How does an antibody grip a surface made largely of small side chains and backbone? The site on this DUF3168 domain-containing protein from Rhodobacterales combines glycine-rich helix and loop segments with aliphatic patches and scattered charges, so a binder must fit its shape while satisfying the polar groups it covers. Every structure and every verdict on binding here comes from computation, not measurement.

Target sequence: MADGYVTATMAGLIAALLADPGVTGIVGDRVVDEPGEGIGFPYIRLGRLEPVADDTDGTLGALVQAGLVVHSRPGQSGGRVEAARICEAIQAGLHRSETLICDGFTVVDVEVQTWAVDRARDGKSYEGRVALTVRLSA

Starting antibody Fv: VH: EVQLQQSGPDLVKPGASVKISCKTSGYTFTWYFIHWVKQSHGKSLEWIGGIAPRYGLASYNQKFKDKATMTVDKSSSTGYMELRSLTSEDSAVYYCTRGIYSGDSEDDGDYWGQGTLVTVSS VL: DIQMTQTTSSLSASLGDRVTITCSASQGILSYLNWYQQKPDGTVKLLIYYASDLASGVPSRFSGSGSGTDYSLTISNLEPEDIATYYCQQSLKYPLTFGGGTKLEIK

The two are predicted to dock like this:
């Protein structure tokens, strides 16, 4: 597997989300790879990142399958709306993004595949899961 | 509880620089952006930029890219904005804010500093 | 850049009136629209976010509405403390931009 695709994609996604006021207006600065103990809600964390070799049209490349996980713990009258708004903002900012930068690579395409919001296992919060792909060429 | 305390007013000469501080308390500094906003006398509010304290990552209004530099000090929970090459057009009140926040989390709401008057005169 | 326009710069009304302040954007902003109140002493406070959601601690006489490019703030029962300048602000994309403001005065 080619070097650095995952690291570049992680850094690129964090930077792109933090540059998007539709996202940061809800989650603030809370876009992380690993949430620290006691991180405040709502926040976005990186989920699974999995590179797949994608050498097409005579160029070396990879398709990075990436997950973003939205964590929301709304107040007494909130439900899934906050998590859904965050997922919608992520889609608006990342789907077919022309501004995502993954250092060392050319970003060929970014595609948000799907997202969904479910109640979390802790019974207190909601999770939004966004599945996307980032196509890179070397 | 949540407070943003800005440094006092500055009277400065054209061509000089000024650095405004914004000391925060009552919340976790690395959870929220700090934004800076300019208001010239009798005019609307202008967004200068915002900085993510966790990463020191800043986004600037292109209008202010060559004028302003935002930094943070996580150990003191303080944001800074330096304005350089001052002219009379930079005379204004400058606000720091944890505002421009539209979530409805339990710690919702925006908070603004009291403003810092910068006056540029010869 | 997204331009925000408040065509009414000053508005006079009587106590108890229903007051509506309008704001338009140069392109659709998908309800990423905030309303701020600035008191005469310079104090700034968020009233409405996401076009229609009431910020914490804001009286229910304030409400927001609109979609696309056209938005409004309504005060349903004007009180003396509502003397202020009201700014709309889009939060869809950088640079964040404010309207020119609408100064509200009591007759």
């Amino acid at each position: 597997m080619a070097d650095g695709y995952v690291t570049a994609t992680m850094a690129g996604l964090i930077a792109a989300l933090l540059a998007d006021p539709g996202v940061t207006g809800i989650v603030g600065d809370r876009v992380v790879d690993e949430p620290g103990e006691g991180i405040g809600f709502p926040y976005i964390r990186l989920g699974r990142l999995e590179p797949v070799a994608d050498d097409t049209d005579g160029t070396l490349g990879a398709l990075v399958q990436a997950g973003l996980v939205v964590h929301s713990r709304p107040g007494q009258s909130g439900g899934r709306v906050e998590a859904a708004r965050i997922c919608e903002a992520i889609q608006a900012g990342l789907h077919r993004s022309e501004t995502l930068i993954c250092d060392g690579f050319t970003v060929v395409d970014v595609e948000v595949q799907t997202w969904a919001v479910d109640r979390a296992r802790d019974g207190k919060s909601y999770e939004g899961r966004v599945a996307l792909t980032v196509r890179l060429s070397a | 509880e949540v407070q943003l305390q800005q440094s006092g007013p500055d009277l400065v000469k054209p061509g000089a620089s000024v650095k405004i501080s914004c000391k925060t308390s009552g919340y976790t500094f690395t959870w929220y952006f700090i934004h800076w906003v300019k208001q010239s006398h009798g005019k609307s509010l202008e967004w200068i930029g915002g900085i993510a304290p966790r990463y020191g990552l800043a986004s600037y209004n292109q209008k202010f890219k060559d004028k302003a530099t935002m930094t943070v000090d996580k150990s003191s929970s303080t944001g800074y904005m330096e304005l350089r090459s001052l002219t009379s057009e930079d005379s204004a009140v400058y606000y720091c804010t944890r505002g421009i926040y539209s979530g409805d989390s339990e710690d919702d709401g925006d908070y603004w500093g009291q403003g810092t008057l910068v006056t540029v005169s010869s | 850049d997204i331009q925000m326009t408040q065509t009414t710069s000053s508005l006079s009304a009587s106590l108890g009136d229903r007051v509506t302040i309008t704001c338009s954007a140069s392109q659709g902003i998908l309800s990423y629209l905030n309303w701020y109140q600035q008191k005469p002493d310079g104090t700034v406070k968020l009233l409405i976010y996401y076009a229609s959601d009431l910020a914490s601690g804001v009286p229910s006489r304030f409400s927001g509405s609109g979609s696309g490019t056209d938005y409004s703030l309504t005060i349903s029962n004007l009180e003396p403390e509502d003397i202020a300048t009201y700014y709309c602000q889009q939060s869809l994309k950088y640079p964040l931009t404010f309207g020119g403001g609408t100064k509200l005065e009591i007759k």

Numbering runs sequentially along each chain. Antibody residues carry the label VH or VL, and unlabelled residues belong to the target. The baseline is the best design so far, initially the starting Fv.

The first design, VH Y32R/Y101L, underperforms badly in silico. In the baseline, VH Tyr32 of CDR-H1 grazes Gly28, Asp29 and Arg30, while VH Tyr101 of CDR-H3 rests on Gly25 and Ile26 and hydrogen bonds to the Ile26 backbone. A leucine side chain cannot make that bond, and arginine brings positive charge near Arg30. Either could be responsible, but the variant cannot be placed reliably on the target.

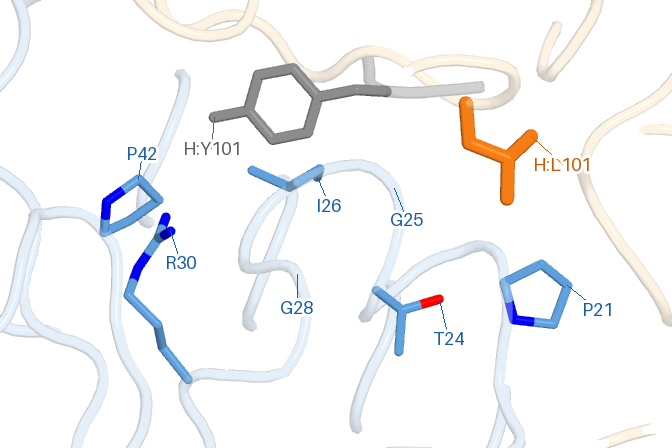
VH Y101L near Gly25, Ile26 and Gly28, with the old side chain gray, the new one orange and target residues blue. Each close-up shows one of several predicted models, with close polar atoms joined by dashes; the text counts only contacts that most of the models share.

VH F33V alone is strongly disfavored by the calculation. The ring of VH Phe33, in CDR-H1, lies across Leu18, Thr24, Gly28 and Asp29, and with valine no dependable complex emerges. Short and branched at its beta carbon, valine probably cannot reach far enough to cover this patch.

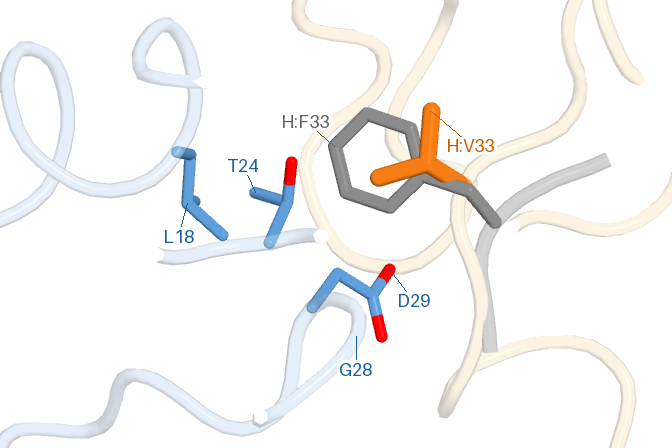
VH F33V beside Leu18, Thr24, Gly28 and Asp29.

With VH F33L/I100L, the modelled interface improves. VH Leu33 gives up Leu18 but keeps Thr24, Gly28 and Asp29, suggesting that nonpolar reach matters more here than aromaticity. In CDR-H3, VH Ile100 only brushes Gly25, whereas leucine also brushes Thr24 and Ile26. The gain comes despite the loss of VH Tyr101 packing against Ile26 and of backbone hydrogen bonds from VH Ser102 to Gly25 and VH Asp104 to Glu82. Neither mutation can be credited alone, and both enter the baseline.

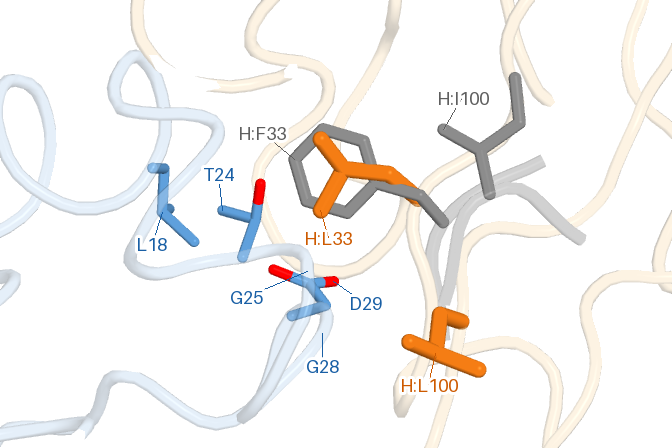
VH F33L/I100L with Leu18, Thr24, Gly25, Gly28 and Asp29.

VH L100G/G103H is expected to be a far weaker binder, and its position on the target is uncertain. It removes the light contacts of the VH Leu100 side chain and adds a ring at VH Gly103, which has no persistent target contact. Because glycine permits backbone angles that other residues resist, either mutation might reshape CDR-H3.

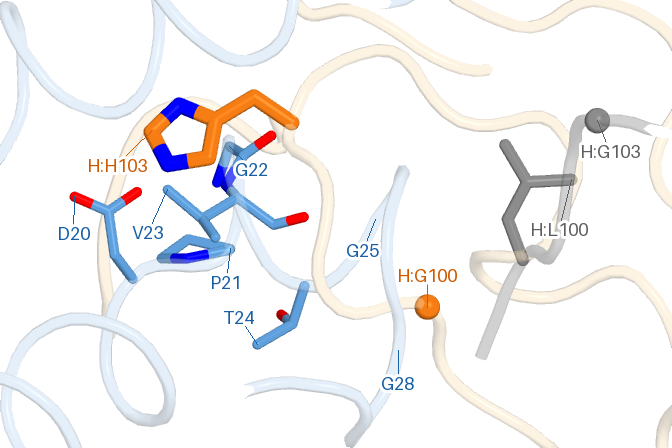
VH L100G/G103H overlaid on the baseline pose, near Pro21, Thr24 and Gly25.

The calculation also heavily disfavors VH L33D/L100Y, finding no trustworthy binding mode. Aspartate would put a carboxylate where VH Leu33 meets Thr24, Gly28 and Asp29, plausibly incurring both desolvation and charge repulsion. Tyrosine may also be too bulky for the place of VH Leu100 beside Gly25. Both leucines stay.

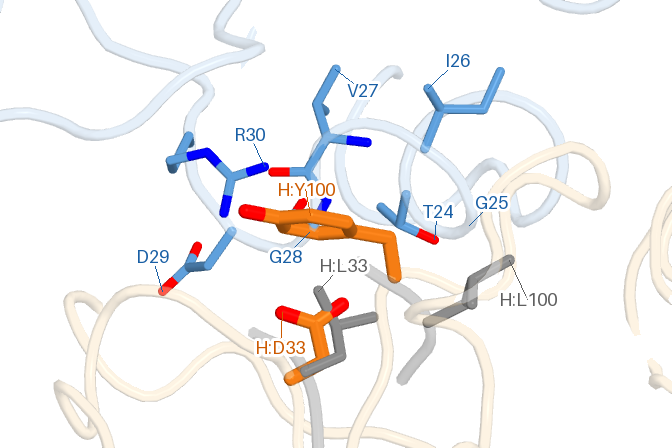
VH L33D/L100Y superimposed on the baseline pose, with Thr24, Gly25, Gly28 and Asp29.

VL S91A, a single mutation in CDR-L3, outperforms the baseline in silico. VL Ser91 shares a backbone-to-backbone hydrogen bond with Gly22, whereas alanine merely skims Pro21 and Gly22. These contacts do not explain the gain, but it belongs to this mutation alone, which is carried forward.

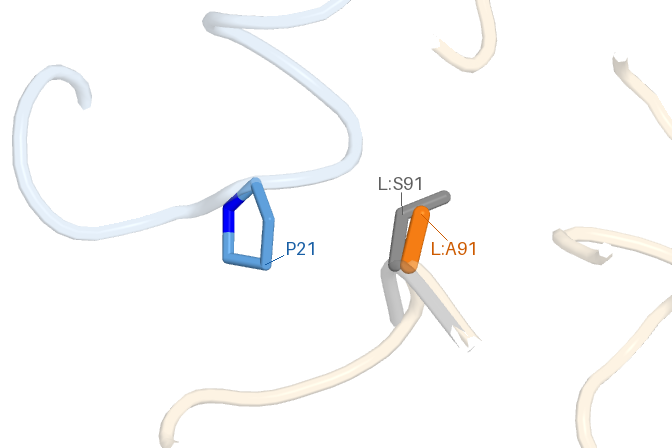
VL S91A next to Pro21.

With VH S105I, the modelled interface deteriorates sharply. VH Ser105 has no lasting contact with the target, yet its replacement leaves no credible complex. The effect may be indirect: a beta-branched hydrophobic residue could alter how this polar stretch of CDR-H3 folds. Serine is retained.

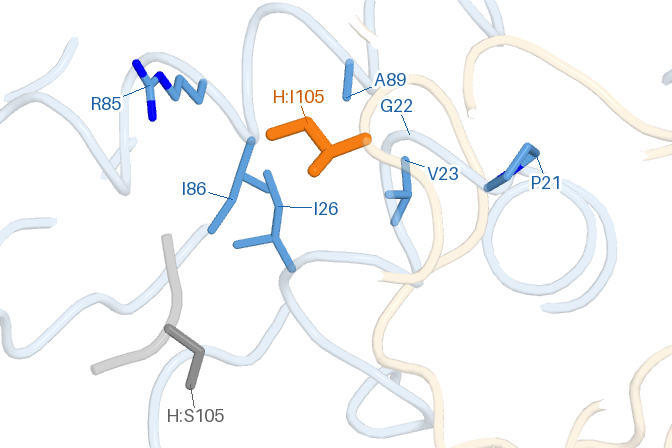
VH S105I laid onto the baseline pose, near Gly22, Ile26, Arg85 and Ala89.

Combining VH G103L with VL L92M gives a design that underperforms by a wide margin in silico. In the current baseline, VH Gly103 just reaches Gly25, and VL Leu92 of CDR-L3 just reaches Pro21. The variant has no reliable placement. As with the earlier histidine, a large side chain may fit poorly in place of VH Gly103, although neither design isolates that effect.

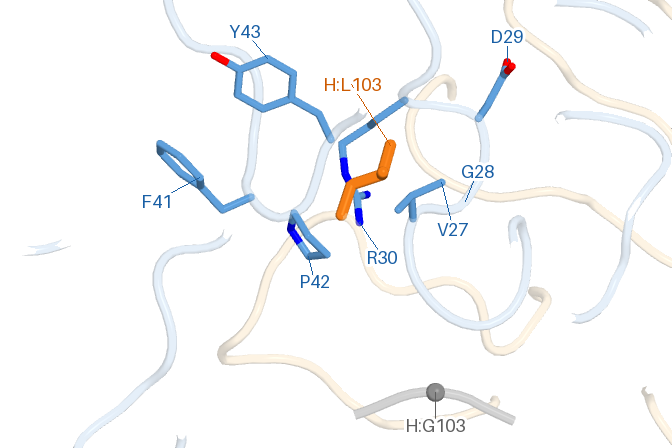
VH G103L overlaid on the baseline pose, near Gly28, Arg30 and Phe41.

VH D104N/S105N is favored by the calculation. VH Asp104 lies at the edge of Glu82, acid beside acid; asparagine keeps that light contact and adds one with Pro74. VH Asn105 grazes Phe41, where serine had no steady partner, and unlike isoleucine it keeps the loop polar. Relief of charge repulsion is a reasonable inference, though the contributions cannot be separated. Both mutations join the baseline.

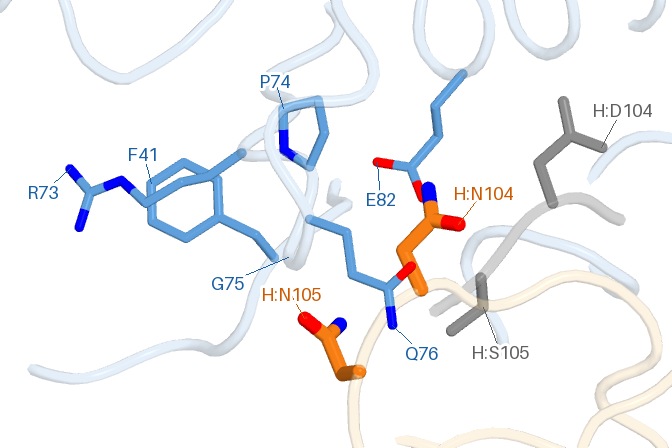
VH D104N/S105N near Phe41, Pro74 and Glu82, with the previous binder laid onto the new pose.

Much weaker binding is predicted for VH W31D/L100G. VH Trp31 of CDR-H1 spreads over Arg30, Ile39 and Gly40 while its backbone bonds to Asp29 and Arg30, and VH Leu100 by now sits against Ile26. The mutations strip away both nonpolar side chains and introduce an acid near Asp29, which may be why no convincing complex forms.

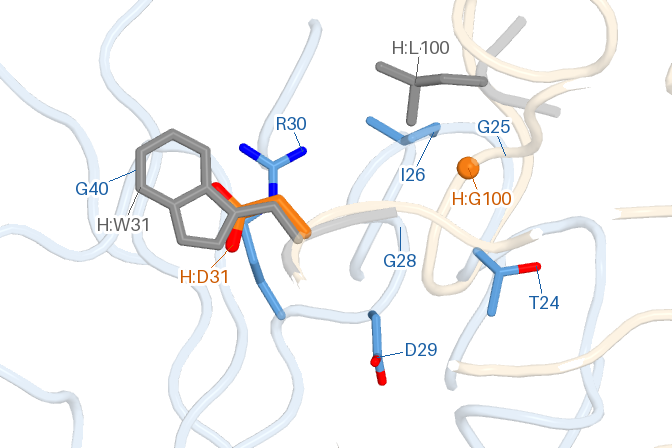
VH W31D/L100G superimposed on the baseline pose, with Ile26, Asp29, Arg30 and Gly40.

The CDR-H2 design VH Y55L/L57I improves the modelled interface. VH Tyr55 lies against Ile14 and Leu18 and hydrogen bonds to the Val31 backbone; leucine loses the bond and touches the aliphatic pair only lightly. VH Ile57, however, covers Ala15 and Leu18, where leucine covered only Ala15. Nearby, VH Arg54 leaves Val32, gains a salt bridge with Asp29 and takes over bonding to the Val31 backbone. Removing the ring may let this arginine settle differently, so the benefit could lie partly in an unmutated neighbor. The pair is kept.

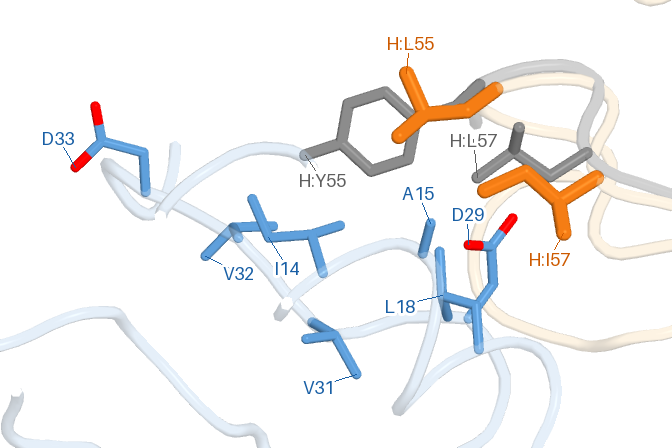
VH Y55L/L57I with Ile14, Ala15, Leu18, Asp29 and Val31.

VL Y50N/Y94F underperforms in silico. VL Tyr50 of CDR-L2 leans on Arg85, which the shorter asparagine hardly reaches. In CDR-L3, phenylalanine preserves the packing of VL Tyr94 against Ala19 and Pro21. Lost coverage of Arg85 is therefore the likelier cause, though the missing hydroxyl of VL Phe94 could contribute. Both tyrosines remain.

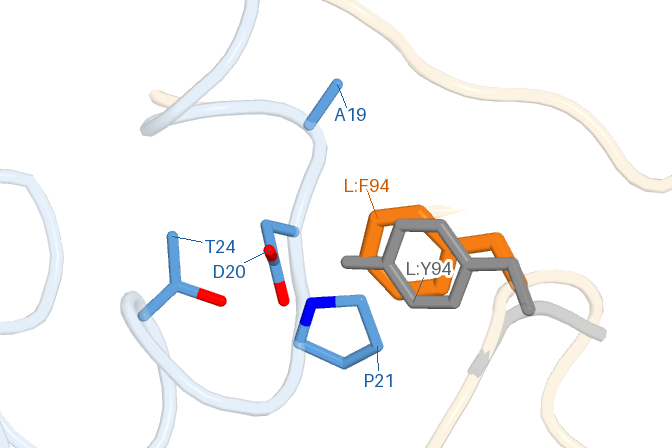
VL Y94F beside Ala19, Asp20, Pro21 and Thr24.

VH S59N with VL L92I leaves the computed result essentially unchanged. In CDR-H2, VH Asn59 sits more closely against Ala19 than serine does, while the light contacts of VL Leu92 with Pro21 and Gly22 shift to Asp20 and Pro21 with isoleucine. Meanwhile VH Arg54 loses its salt bridge to Asp29 and its hydrogen bond to that residue's backbone. Gains and losses may cancel, and the baseline stands.

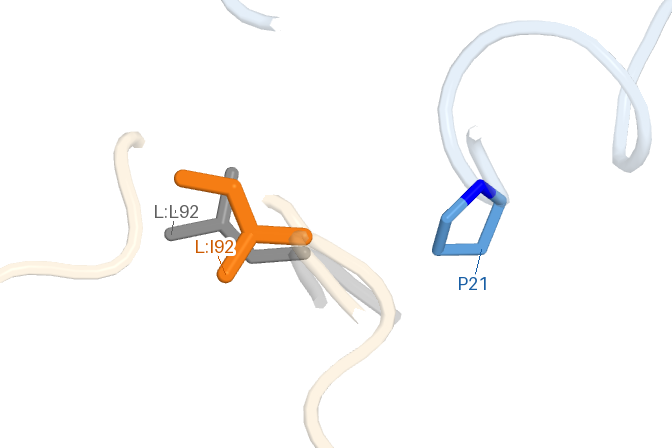
VL L92I next to Pro21.

VH P53Y together with VL A91H is strongly disfavored in the calculation, which cannot settle on a bound arrangement. VH Pro53 of CDR-H2 presses against Asp29, and VL Ala91 skims Pro21 and Gly22. Large rings could crowd either spot, and losing proline could also loosen the loop that carries VH Arg54.

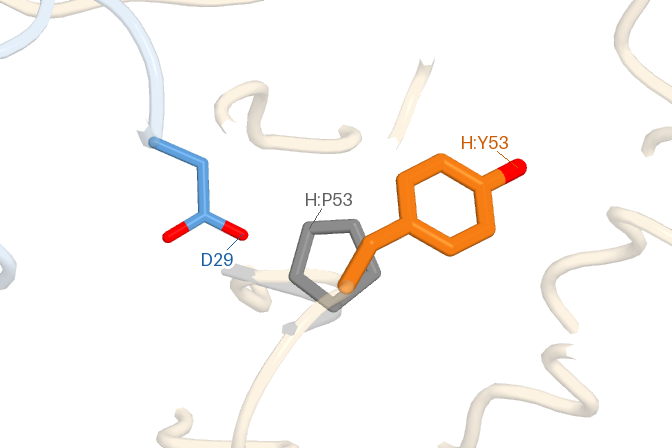
VH P53Y laid onto the baseline pose beside Asp29.

VH R54L/D108Y is expected to bind far more weakly. Leucine can reproduce neither the salt bridge from VH Arg54 to Asp29 nor its side-chain hydrogen bonds to the Asp29 and Val31 backbone. VH Asp108 of CDR-H3 only brushes Phe41, so loss of the arginine is the more obvious suspect, but with no reliable structure and no single mutant, the tyrosine cannot be cleared.

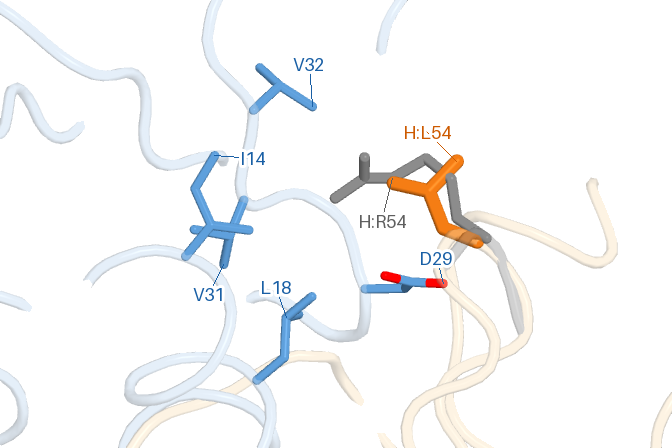
VH R54L overlaid on the baseline pose, with Asp29, Val31 and Val32.

The best design overall carries VH F33L/Y55L/L57I/I100L/D104N/S105N and VL S91A. It far outperforms the starting Fv in silico, and its interface is predicted with confidence.

Final sequence: VH: EVQLQQSGPDLVKPGASVKISCKTSGYTFTWYLIHWVKQSHGKSLEWIGGIAPRLGIASYNQKFKDKATMTVDKSSSTGYMELRSLTSEDSAVYYCTRGLYSGNNEDDGDYWGQGTLVTVSS VL: DIQMTQTTSSLSASLGDRVTITCSASQGILSYLNWYQQKPDGTVKLLIYYASDLASGVPSRFSGSGSGTDYSLTISNLEPEDIATYYCQQALKYPLTFGGGTKLEIK

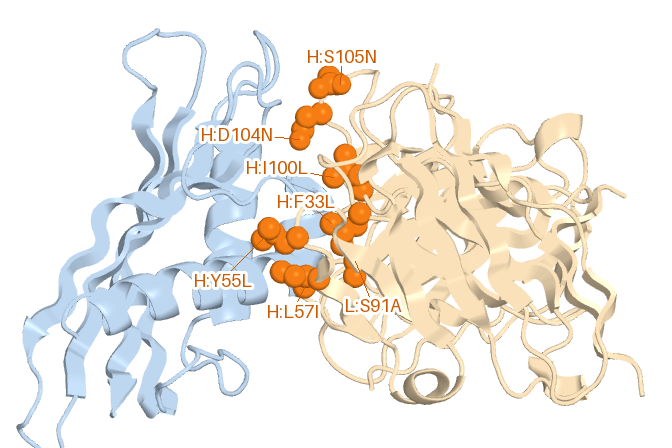
The whole final complex, with the target pale blue, the binder pale orange and side chains that differ from the start as orange spheres.

The predictions favor a binder that surrounds the Asp29 loop with a broad aromatic at VH Trp31, a nonpolar side chain of sufficient reach at VH Leu33, compact VH Pro53, and a positive hydrogen-bond donor at VH Arg54. Aliphatic VH Ile57 covers Ala15 and Leu18, and VH Leu100 covers Gly25 and Ile26, while VH Tyr101 and VH Ser102 bond to Gly25 backbone to backbone. Neutral VH Asn104 supplies a hydrogen bond to Glu82. On the light chain, VL Tyr32, VL Tyr94 and VL Leu96 cover the surface of Ala19, Pro21 and Gly22, with alanine preferred to serine at VL position 91, and VL Tyr50 and VL Asp53 meet Arg85 with a ring and an opposite charge.

The clearest things to avoid in these models are valine at VH position 33 and isoleucine at VH position 105. Paired mutations also argue, less decisively, against acids near Asp29, adding or removing glycine in CDR-H3, bulky rings at the compact positions, and giving up the arginine that holds Asp29 or the tyrosine that covers Arg85.